# Design review: a nanobody against a bacterial DUF2442 domain-containing protein

Target, DUF2442 domain-containing protein: MYKIIDVKAADDYKLIVTFENGVIKEYDIKQKLNEWPFELLKNKAYFRAVKVDVGGYGISWNSDIDLSEYELWNNGKSISLA

Starting nanobody, numbered sequentially rather than by an antibody scheme: AVQLQASGGGFVQPGGSLRLSCAASGFTSSIRSMGWFRQAPGKEREFVSAINWRSGSPYYADSVKGRFTISRDNSKNTVYLQMNSLRAEDTATYYCAASSRRFGPEEYVDYWGQGTQVTVSS

Folding the sequences together gives this model.
């Protein structure tokens, strides 16, 4: 398992997730925004408040809204930062 | 109080599949995550998989990623672990666990079920 060391909210409901092995993934959350509890993230200020969970096993916005490193790794797209 | 009833263990050959179920009863409205741990003889209990009850987000130990799939049925207060491509090293007693918190350290587990034996041998 590669732990998450950083997450940033980007435009167009994308997340930029940095893993401890140096891989950076772009994850598009738009497909989840039509389902509770993720629909609350349509508020962009709330979406931007994402944080890495202690231990790096996932990211969260509150006690109900989280994504695991497994989801972000498998369904994110590898990117390179210029 | 919450009671957990695990089932679905058994004997299977390497490469085979099993599906574990764990049904919760009692004060189940307090549950925020459920999952599975396992313990082989002479070893420490280790995390296998968990699912957050509200988000549905699944978590897996590295040793089972790609082979095991956790799922939930909220209407039955039940979590399932589909175990595919089983190996001898998966032989263990599997324990269902539940917590009033989202997935986190083992110390967050509030309730443990009875174990169900999984044996993978040719």
């Amino acid at each position: 398992m590669y732990k998450i060391i950083d997450v940033k909210a980007a435009d167009d409901y994308k997340l930029i997730v940095t893993f401890e092995n140096g891989v950076i993934k772009e994850y598009d959350i738009k497909q989840k925004l039509n389902e509770w509890p993720f629909e609350l993230l349509k508020n962009k200020a709330y979406f931007r408040a994402v944080k890495v969970d202690v231990g790096g096993y996932g990211i969260s916005w509150n006690s109900d809204i989280d994504l695991s490193e497994y989801e972000l790794w498998n369904n994110g797209k590898s990117i390179s930062l210029a | 109080a919450v009671q957990l009833q695990a089932s679905g263990g058994g004997f299977v050959q390497p490469g085979g599949s099993l599906r574990l179920s764990c049904a919760a009863s009692g004060f189940t409205s307090s549950i925020r995550s459920m999952g599975w741990f396992r313990q082989a003889p002479g070893k420490e209990r280790e995390f296998v998989s968990a699912i957050n009850w509200r988000s549905g987000s699944p978590y897996y130990a590295d040793s089972v990623k790609g082979r095991f799939t956790i799922s939930r049925d909220n209407s039955k207060n039940t979590v399932y672990l589909q175990m595919n491509s089983l190996r001898a090293e998966d032989t263990a007693t599997y324990y269902c666990a539940a917590s009033s918190r989202r997935f986190g350290p083992e110390e967050y587990v509030d309730y443990w079920g009875q174990g169900t034996q999984v044996t993978v041998s040719s």

All structures and outcomes described here are computed predictions, not measurements, and real binding may differ.

## 1. Ser55Met and Ser57His

The starting nanobody is the first template, the design that receives mutations. Its CDR2 residues Ser55 and Ser57 both hydrogen-bond to target Asp66, and Ser55 rests against target Phe38. With Ser55Met and Ser57His in place, the binder is predicted to fall far short of the template. No reliable binding pose emerges, perhaps because two small hydroxyl donors give way to bulkier groups.

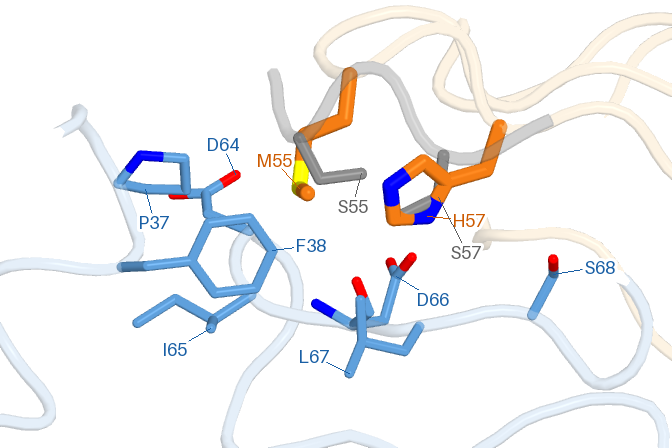
Ser55Met and Ser57His, with old side chains gray and new ones orange, near target Phe38 and Asp66 in blue. Throughout, dashed lines are the polar contacts of just the one model drawn; the text goes by what most predictions agree on, which may be fewer bonds.

## 2. Ser55Phe and Arg102Lys

Binder Ser55 touches target Phe38 and Asp66, while Arg102 in CDR3 forms a salt bridge with target Asp53 and contacts Ser63. With Ser55Phe and Arg102Lys, predicted binding comes out much weaker than for the template. The binder's placement is uncertain. Phenylalanine cannot replace serine's hydrogen bond, and lysine may lack arginine's reach.

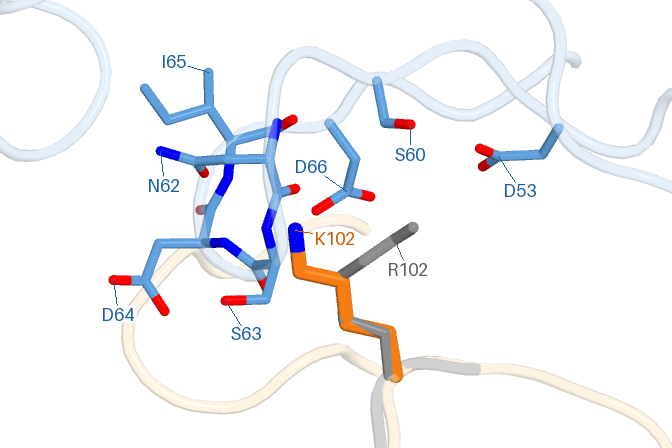
Arg102Lys, overlaid on the template's pose, near target Asp53, Ser63 and Asp66.

## 3. Asn52Tyr and Ser55Arg

Binder Asn52, like its CDR2 neighbor Ser55, hydrogen-bonds to target Asp66. Asn52Tyr and Ser55Arg, placed in the template, seem highly unfavorable to modelled binding. No dependable contacts can be assigned. Arginine complements aspartate in charge, but these large side chains probably crowd the site.

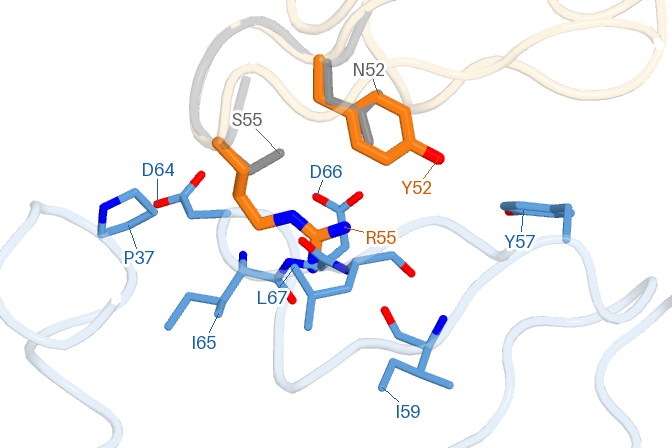
Asn52Tyr and Ser55Arg, overlaid on the template's pose, near target Pro37, Asp64 and Asp66.

## 4. Arg54Lys and Gly104Tyr

Arg54 in CDR2 lies against target Trp36 and forms a salt bridge with Asp64; Gly104 in CDR3 grazes target Tyr57. Set against the template, the Arg54Lys and Gly104Tyr variant shows superior predicted binding and becomes the new template.

Lys54 keeps the salt bridge, while Tyr104 finds no stable partner. Binder Arg32 and Asn52 gain hydrogen bonds to target Ser63, and Asn52 settles against target Asp66, although binder Ser57 loses its bond to that side chain. The gain may come from this resettling of the loops, and neither mutation can be credited alone.

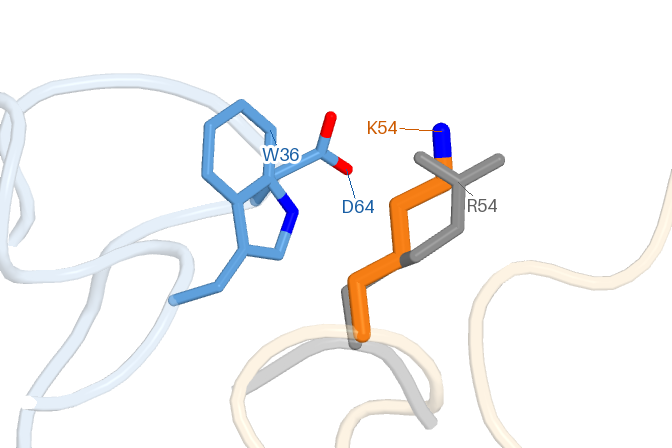
Arg54Lys beside target Trp36 and Asp64.

## 5. Ser57Thr and Val109Tyr

Binder Ser57 hydrogen-bonds to the backbone of target Asp66, while Val109 in CDR3 has no persistent contact. Given Ser57Thr and Val109Tyr, the binder is expected to bind far worse than the template. Thr57 keeps the backbone bond, adds one to the Asp66 side chain and touches target Leu67 and Ser68, but binder Lys54 loses its salt bridge. These contacts do not readily explain so large a drop.

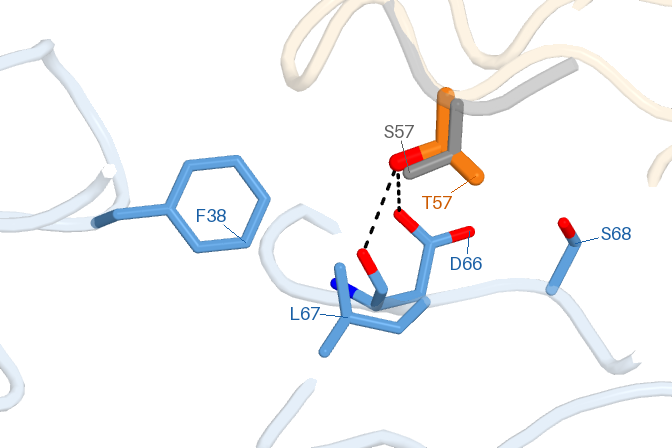
Ser57Thr beside target Asp66, Leu67 and Ser68.

## 6. Trp53Arg and Tyr108Arg

Neither Trp53 in CDR2 nor Tyr108 in CDR3 consistently touches the target. For Trp53Arg with Tyr108Arg, the prediction is a binder likely tighter than the template, and both mutations are carried forward.

Neither arginine makes a lasting contact. Binder Ser57 regains its bond to the target's Asp66 side chain, while binder Lys54 loses its salt bridge to target Asp64. Extra positive charge may suit this acidic surface from a distance, but direct contacts leave the gain unexplained.

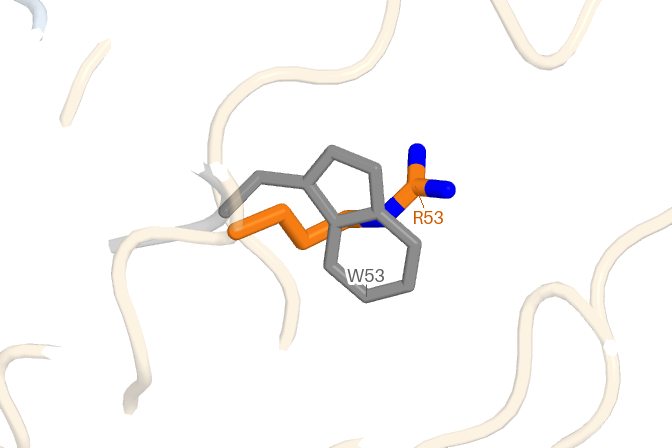
Trp53Arg, with no target residue near enough to draw.

## 7. Tyr59Asn and Tyr104Leu

Tyr59 in CDR2 hydrogen-bonds to target Asp66 and leans on Ser68; binder Tyr104 now lies against target Tyr57. With Tyr59Asn and Tyr104Leu in place, the binder is predicted to underperform the template severely. The complex is not confidently resolved. Asparagine is probably too short to stand in for Tyr59, and losing the second ring may add to the cost.

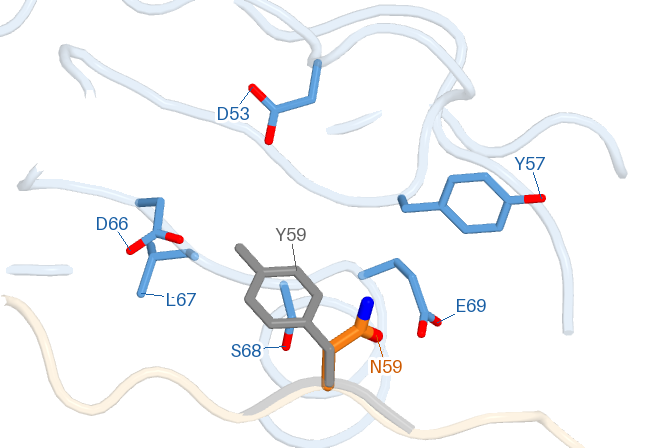
Tyr59Asn, overlaid on the template's pose, near target Tyr57, Asp66 and Ser68.

## 8. Asn52Ser and Ser55Ala

Binder Asn52 hydrogen-bonds to target Asp66 and the Ser63 backbone, while binder Ser55 contacts target Asp66 and Phe38. With Asn52Ser and Ser55Ala, computed binding comes out far weaker than for the template. No trustworthy pose results. Small size alone seems insufficient: serine has less reach than asparagine, and alanine has no hydroxyl.

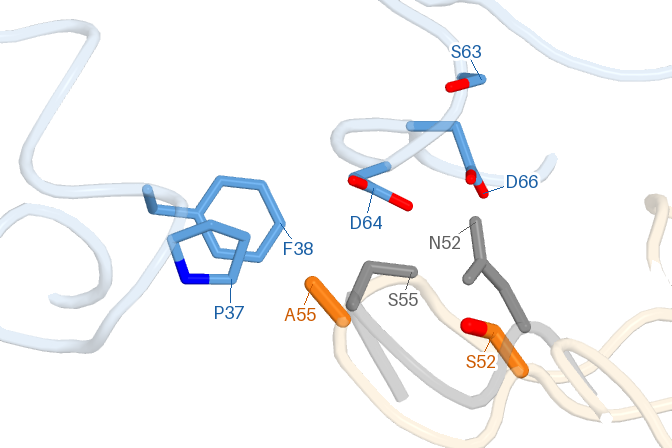
Asn52Ser and Ser55Ala near target Phe38, Ser63 and Asp66.

## 9. Tyr59Glu and Tyr104Gly

Binder Tyr59 engages target Asp66 and Ser68, and binder Tyr104 meets target Tyr57. In the template, Tyr59Glu and Tyr104Gly appear strongly unfavorable to predicted binding. The binder has no well-defined position. Glycine at 104 was compatible with the starting pose, so suspicion falls on the glutamate, which would put negative charge beside Asp66.

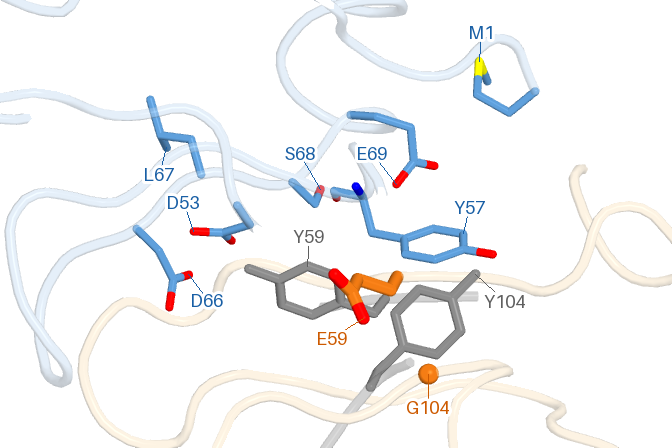
Tyr59Glu and Tyr104Gly near target Tyr57, Asp66 and Ser68.

## 10. Lys54Asp and Ser55Leu

Binder Lys54 lies along target Trp36 and Asp64, and binder Ser55 meets target Phe38 and Asp66. Compared with the template, the Lys54Asp and Ser55Leu variant has greatly inferior modelled binding. Its contacts cannot be read reliably. The new aspartate may repel Asp64, while leucine removes a hydrogen-bond donor.

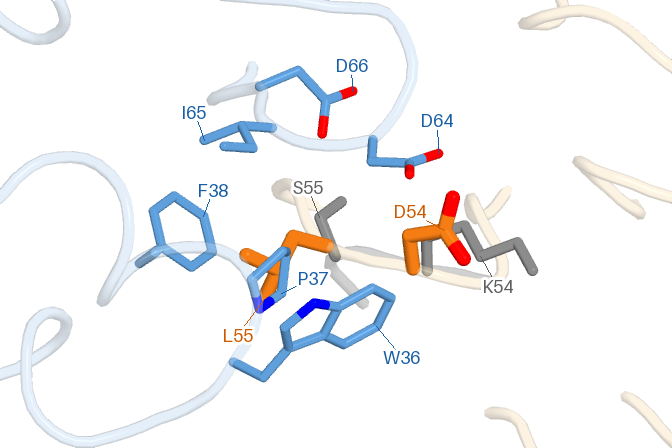
Lys54Asp and Ser55Leu, overlaid on the template's pose, near target Trp36, Phe38, Asp64 and Asp66.

## 11. Arg102His and Glu106Arg

Binder Arg102 now forms salt bridges with target Asp53 and Asp66 and hydrogen-bonds to Ser60. Glu106 in CDR3 only brushes target Val54 and Gly55. If given Arg102His and Glu106Arg, the binder is expected to bind much worse than the template.

His102 scarcely reaches Asp66, Arg106 has no regular partner, and binder Ser57 loses a bond to Asp66. Histidine, shorter and mostly uncharged, probably cannot span two carboxylates as arginine does.

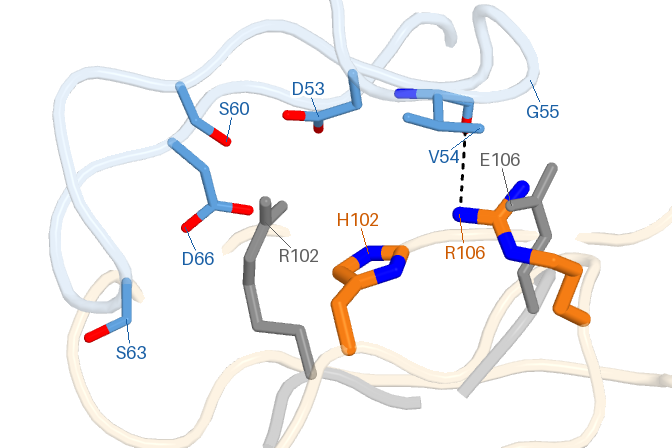
Arg102His and Glu106Arg near target Asp53, Val54, Ser60 and Asp66.

## 12. Arg32Asn and Asn52Asp

Arg32 in CDR1 pairs with target Asp64, binder Asn52 bonds to target Asp66, and both hydrogen-bond to the target's Ser63 backbone. For Arg32Asn with Asn52Asp, the prediction is a binder likely far looser than the template. No credible pose is found. Removing a positive charge and adding a negative one plausibly sets the binder at odds with both target aspartates.

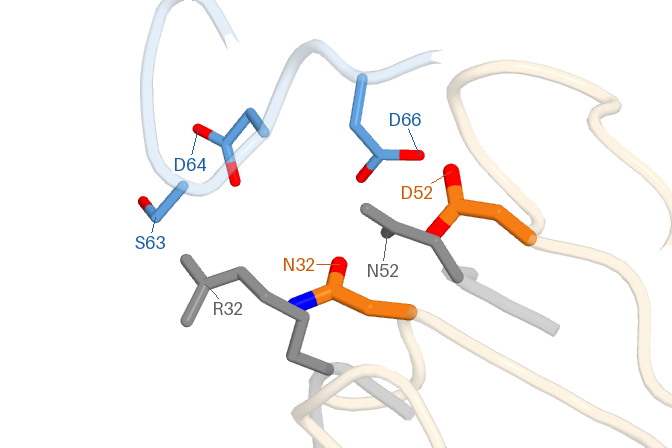
Arg32Asn and Asn52Asp near target Ser63, Asp64 and Asp66.

## 13. Pro105Ser and Glu106Ala

In CDR3, Pro105 sits against target Tyr57 and Glu106 skims target Val54 and Gly55. With Pro105Ser and Glu106Ala in place, the binder is predicted to trail the template by a wide margin. Its docking is uncertain. A small polar serine may lose proline's nonpolar packing without offering a substitute.

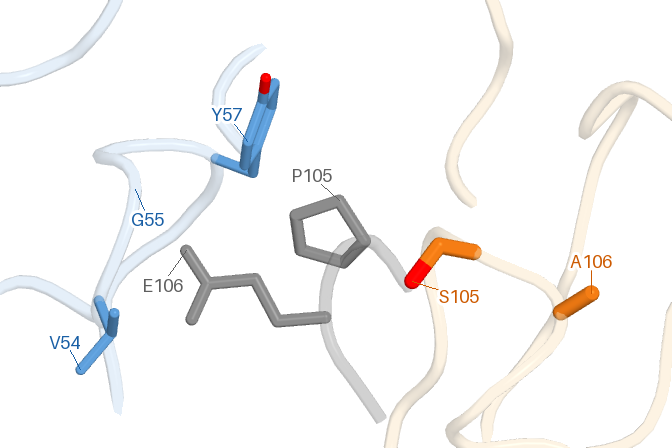
Pro105Ser and Glu106Ala, overlaid on the template's pose, near target Val54, Gly55 and Tyr57.

## 14. Ser57Ile and Arg102His

Binder Ser57 bonds to both the backbone and side chain of target Asp66, while binder Arg102 links target Asp53, Ser60 and Asp66. With Ser57Ile and Arg102His, modelled binding comes out much weaker than for the template. No clear arrangement emerges, possibly because Asp66 loses polar partners from two loops at once.

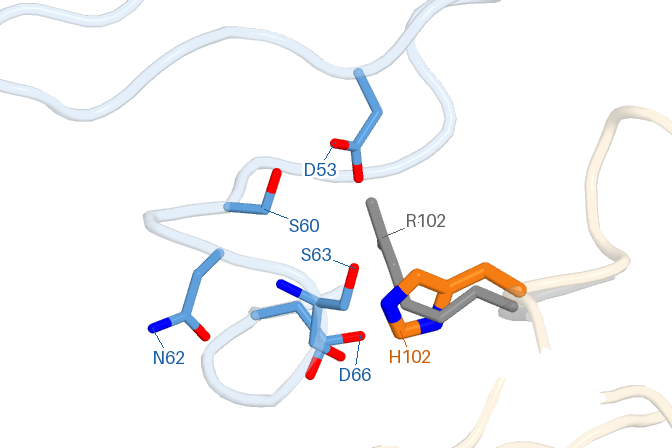
Arg102His, overlaid on the template's pose, near target Asp53, Ser60 and Asp66.

## 15. Ser55Thr and Ser57Arg

Both binder serines hydrogen-bond to target Asp66, with Ser55 also against target Phe38. Introduced into the template, Ser55Thr and Ser57Arg seem very unfavorable to computed binding. The pose is unresolved. Threonine retains a hydroxyl, but its extra methyl group, the long arginine or both may be too much for this close-fitting site.

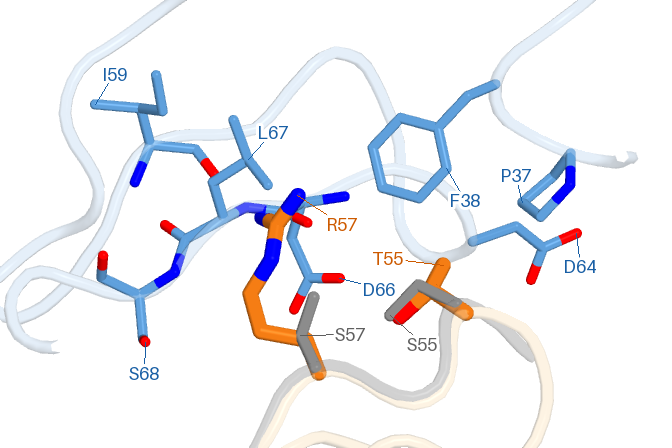
Ser55Thr and Ser57Arg, overlaid on the template's pose, near target Phe38, Asp66 and Ser68.

## 16. Pro105Ile and Glu106Gly

Binder Pro105 rests on target Tyr57, and binder Glu106 lightly touches target Val54 and Gly55. Set against the template, the Pro105Ile and Glu106Gly variant is superior in predicted binding and replaces it.

Ile105 lies against target Asp53, and Gly106 makes no sustained contact. Binder Tyr104 trades its packing on target Tyr57 for a hydrogen bond to Asp66, while binder Arg102 shifts its packing from target Asp66 to Ser63. Alongside design 13, this suggests that nonpolar bulk at 105, flexibility at 106 or both let CDR3 settle more favorably.

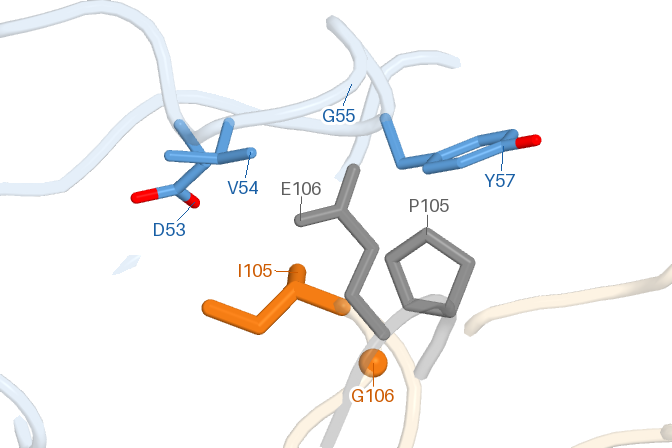
Pro105Ile and Glu106Gly near target Asp53, Val54, Gly55 and Tyr57.

## 17. Asn52Lys and Tyr104Asn

Binder Asn52 and Tyr104 both hydrogen-bond to target Asp66, and Asn52 also holds the target's Ser63 backbone. Given Asn52Lys and Tyr104Asn, the binder is expected to bind far worse than the template.

Lys52 forms a salt bridge with Asp66, and binder Lys54 regains one with target Asp64. However, Asn104 has no stable contact, binder Arg32 lets go of Ser63, and binder Ser57 no longer presses against Asp66. Added charge pairs apparently do not make up for the disturbed network.

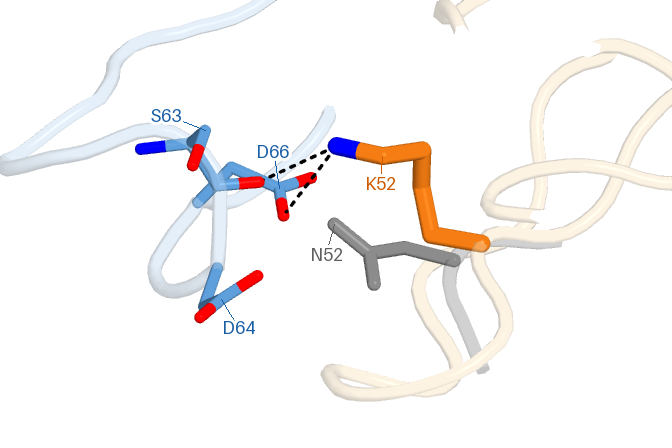
Asn52Lys beside target Ser63, Asp64 and Asp66.

## 18. Lys54Asn and Ser55Gly

Binder Lys54 touches target Trp36 and Asp64, while binder Ser55 engages target Phe38 and Asp66. For Lys54Asn with Ser55Gly, the prediction points to much looser binding than the template's.

Asn54 rests on target Trp36 and Pro37, and Gly55 keeps neither of serine's contacts. Binder Ser57 leaves the Asp66 backbone for target Ser68 and Glu71. CDR2 appears to slip, suggesting that Ser55 helps hold it in register.

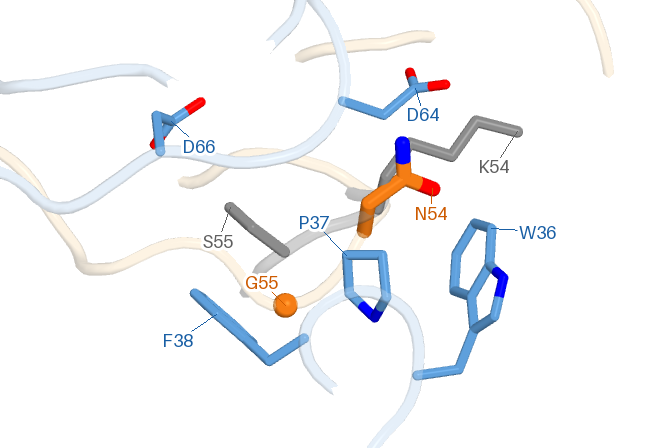
Lys54Asn and Ser55Gly near target Trp36, Pro37, Phe38 and Asp66.

## 19. Arg32Asn and Asn52Arg

Binder Arg32 holds target Ser63 and Asp64, and binder Asn52 links target Ser63 and Asp66. With Arg32Asn and Asn52Arg in place, the binder is predicted to underperform the template greatly.

Arg52 keeps the Ser63 backbone bond and forms a salt bridge with Asp66, but Asn32 disengages. Binder Arg102 and Tyr104 both lose their bonds to Asp66, so the new arginine may displace that residue's existing partners.

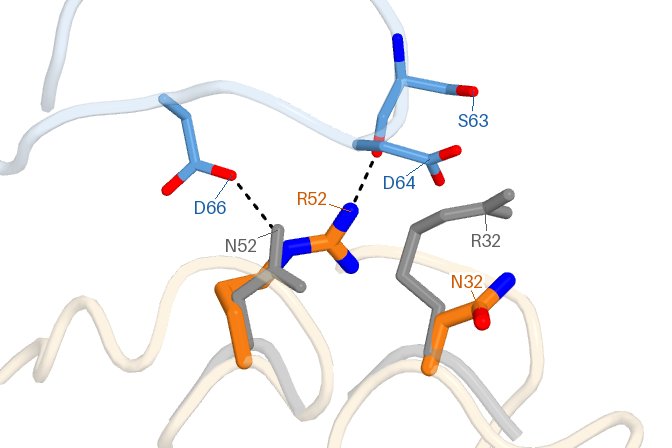
Arg32Asn and Asn52Arg near target Ser63, Asp64 and Asp66.

## The best design and what the target wants

Design 16 is the best overall, with a confidently modelled interface and far better predicted binding than the starting nanobody. It carries Trp53Arg, Arg54Lys, Gly104Tyr, Pro105Ile, Glu106Gly and Tyr108Arg.

Final sequence: AVQLQASGGGFVQPGGSLRLSCAASGFTSSIRSMGWFRQAPGKEREFVSAINRKSGSPYYADSVKGRFTISRDNSKNTVYLQMNSLRAEDTATYYCAASSRRFYIGERVDYWGQGTQVTVSS

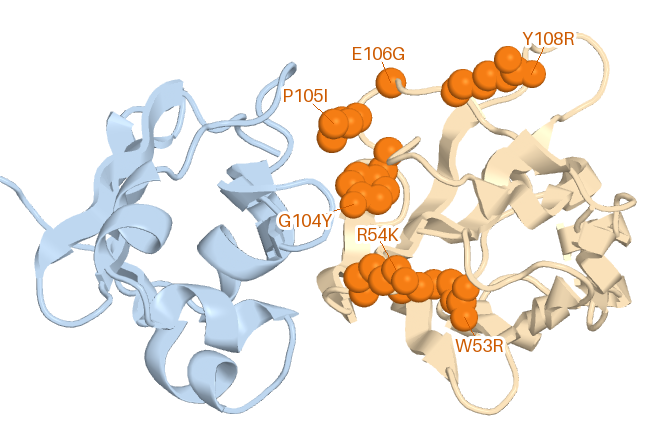
The final complex, with the target pale blue, the binder pale orange and side chains that differ from the start as orange spheres.

The predictions favor a binder that surrounds target Asp66 with well-fitted polar groups: an amide at Asn52, small hydroxyl side chains at Ser55 and Ser57, and the longer phenols of Tyr59 and Tyr104. They also favor arginines at binder positions 102, bridging target Asp53 and Asp66, and 32, holding target Ser63 and Asp64. Framework residues Tyr60, Asp62 and Lys65, never varied, extend the interface over target Met1, Glu69 and Tyr70.

The predicted gains come from around the original core, with positive side chains at binder positions 53, 54 and 108, and tyrosine, isoleucine and glycine at 104 to 106. Because mutations came in pairs, individual preferences remain inferences. On that basis, the predictions argue against enlarging or trimming binder residues 52, 55 and 57, replacing Arg32, Tyr59 or Arg102, and placing acidic side chains near target Asp64 and Asp66.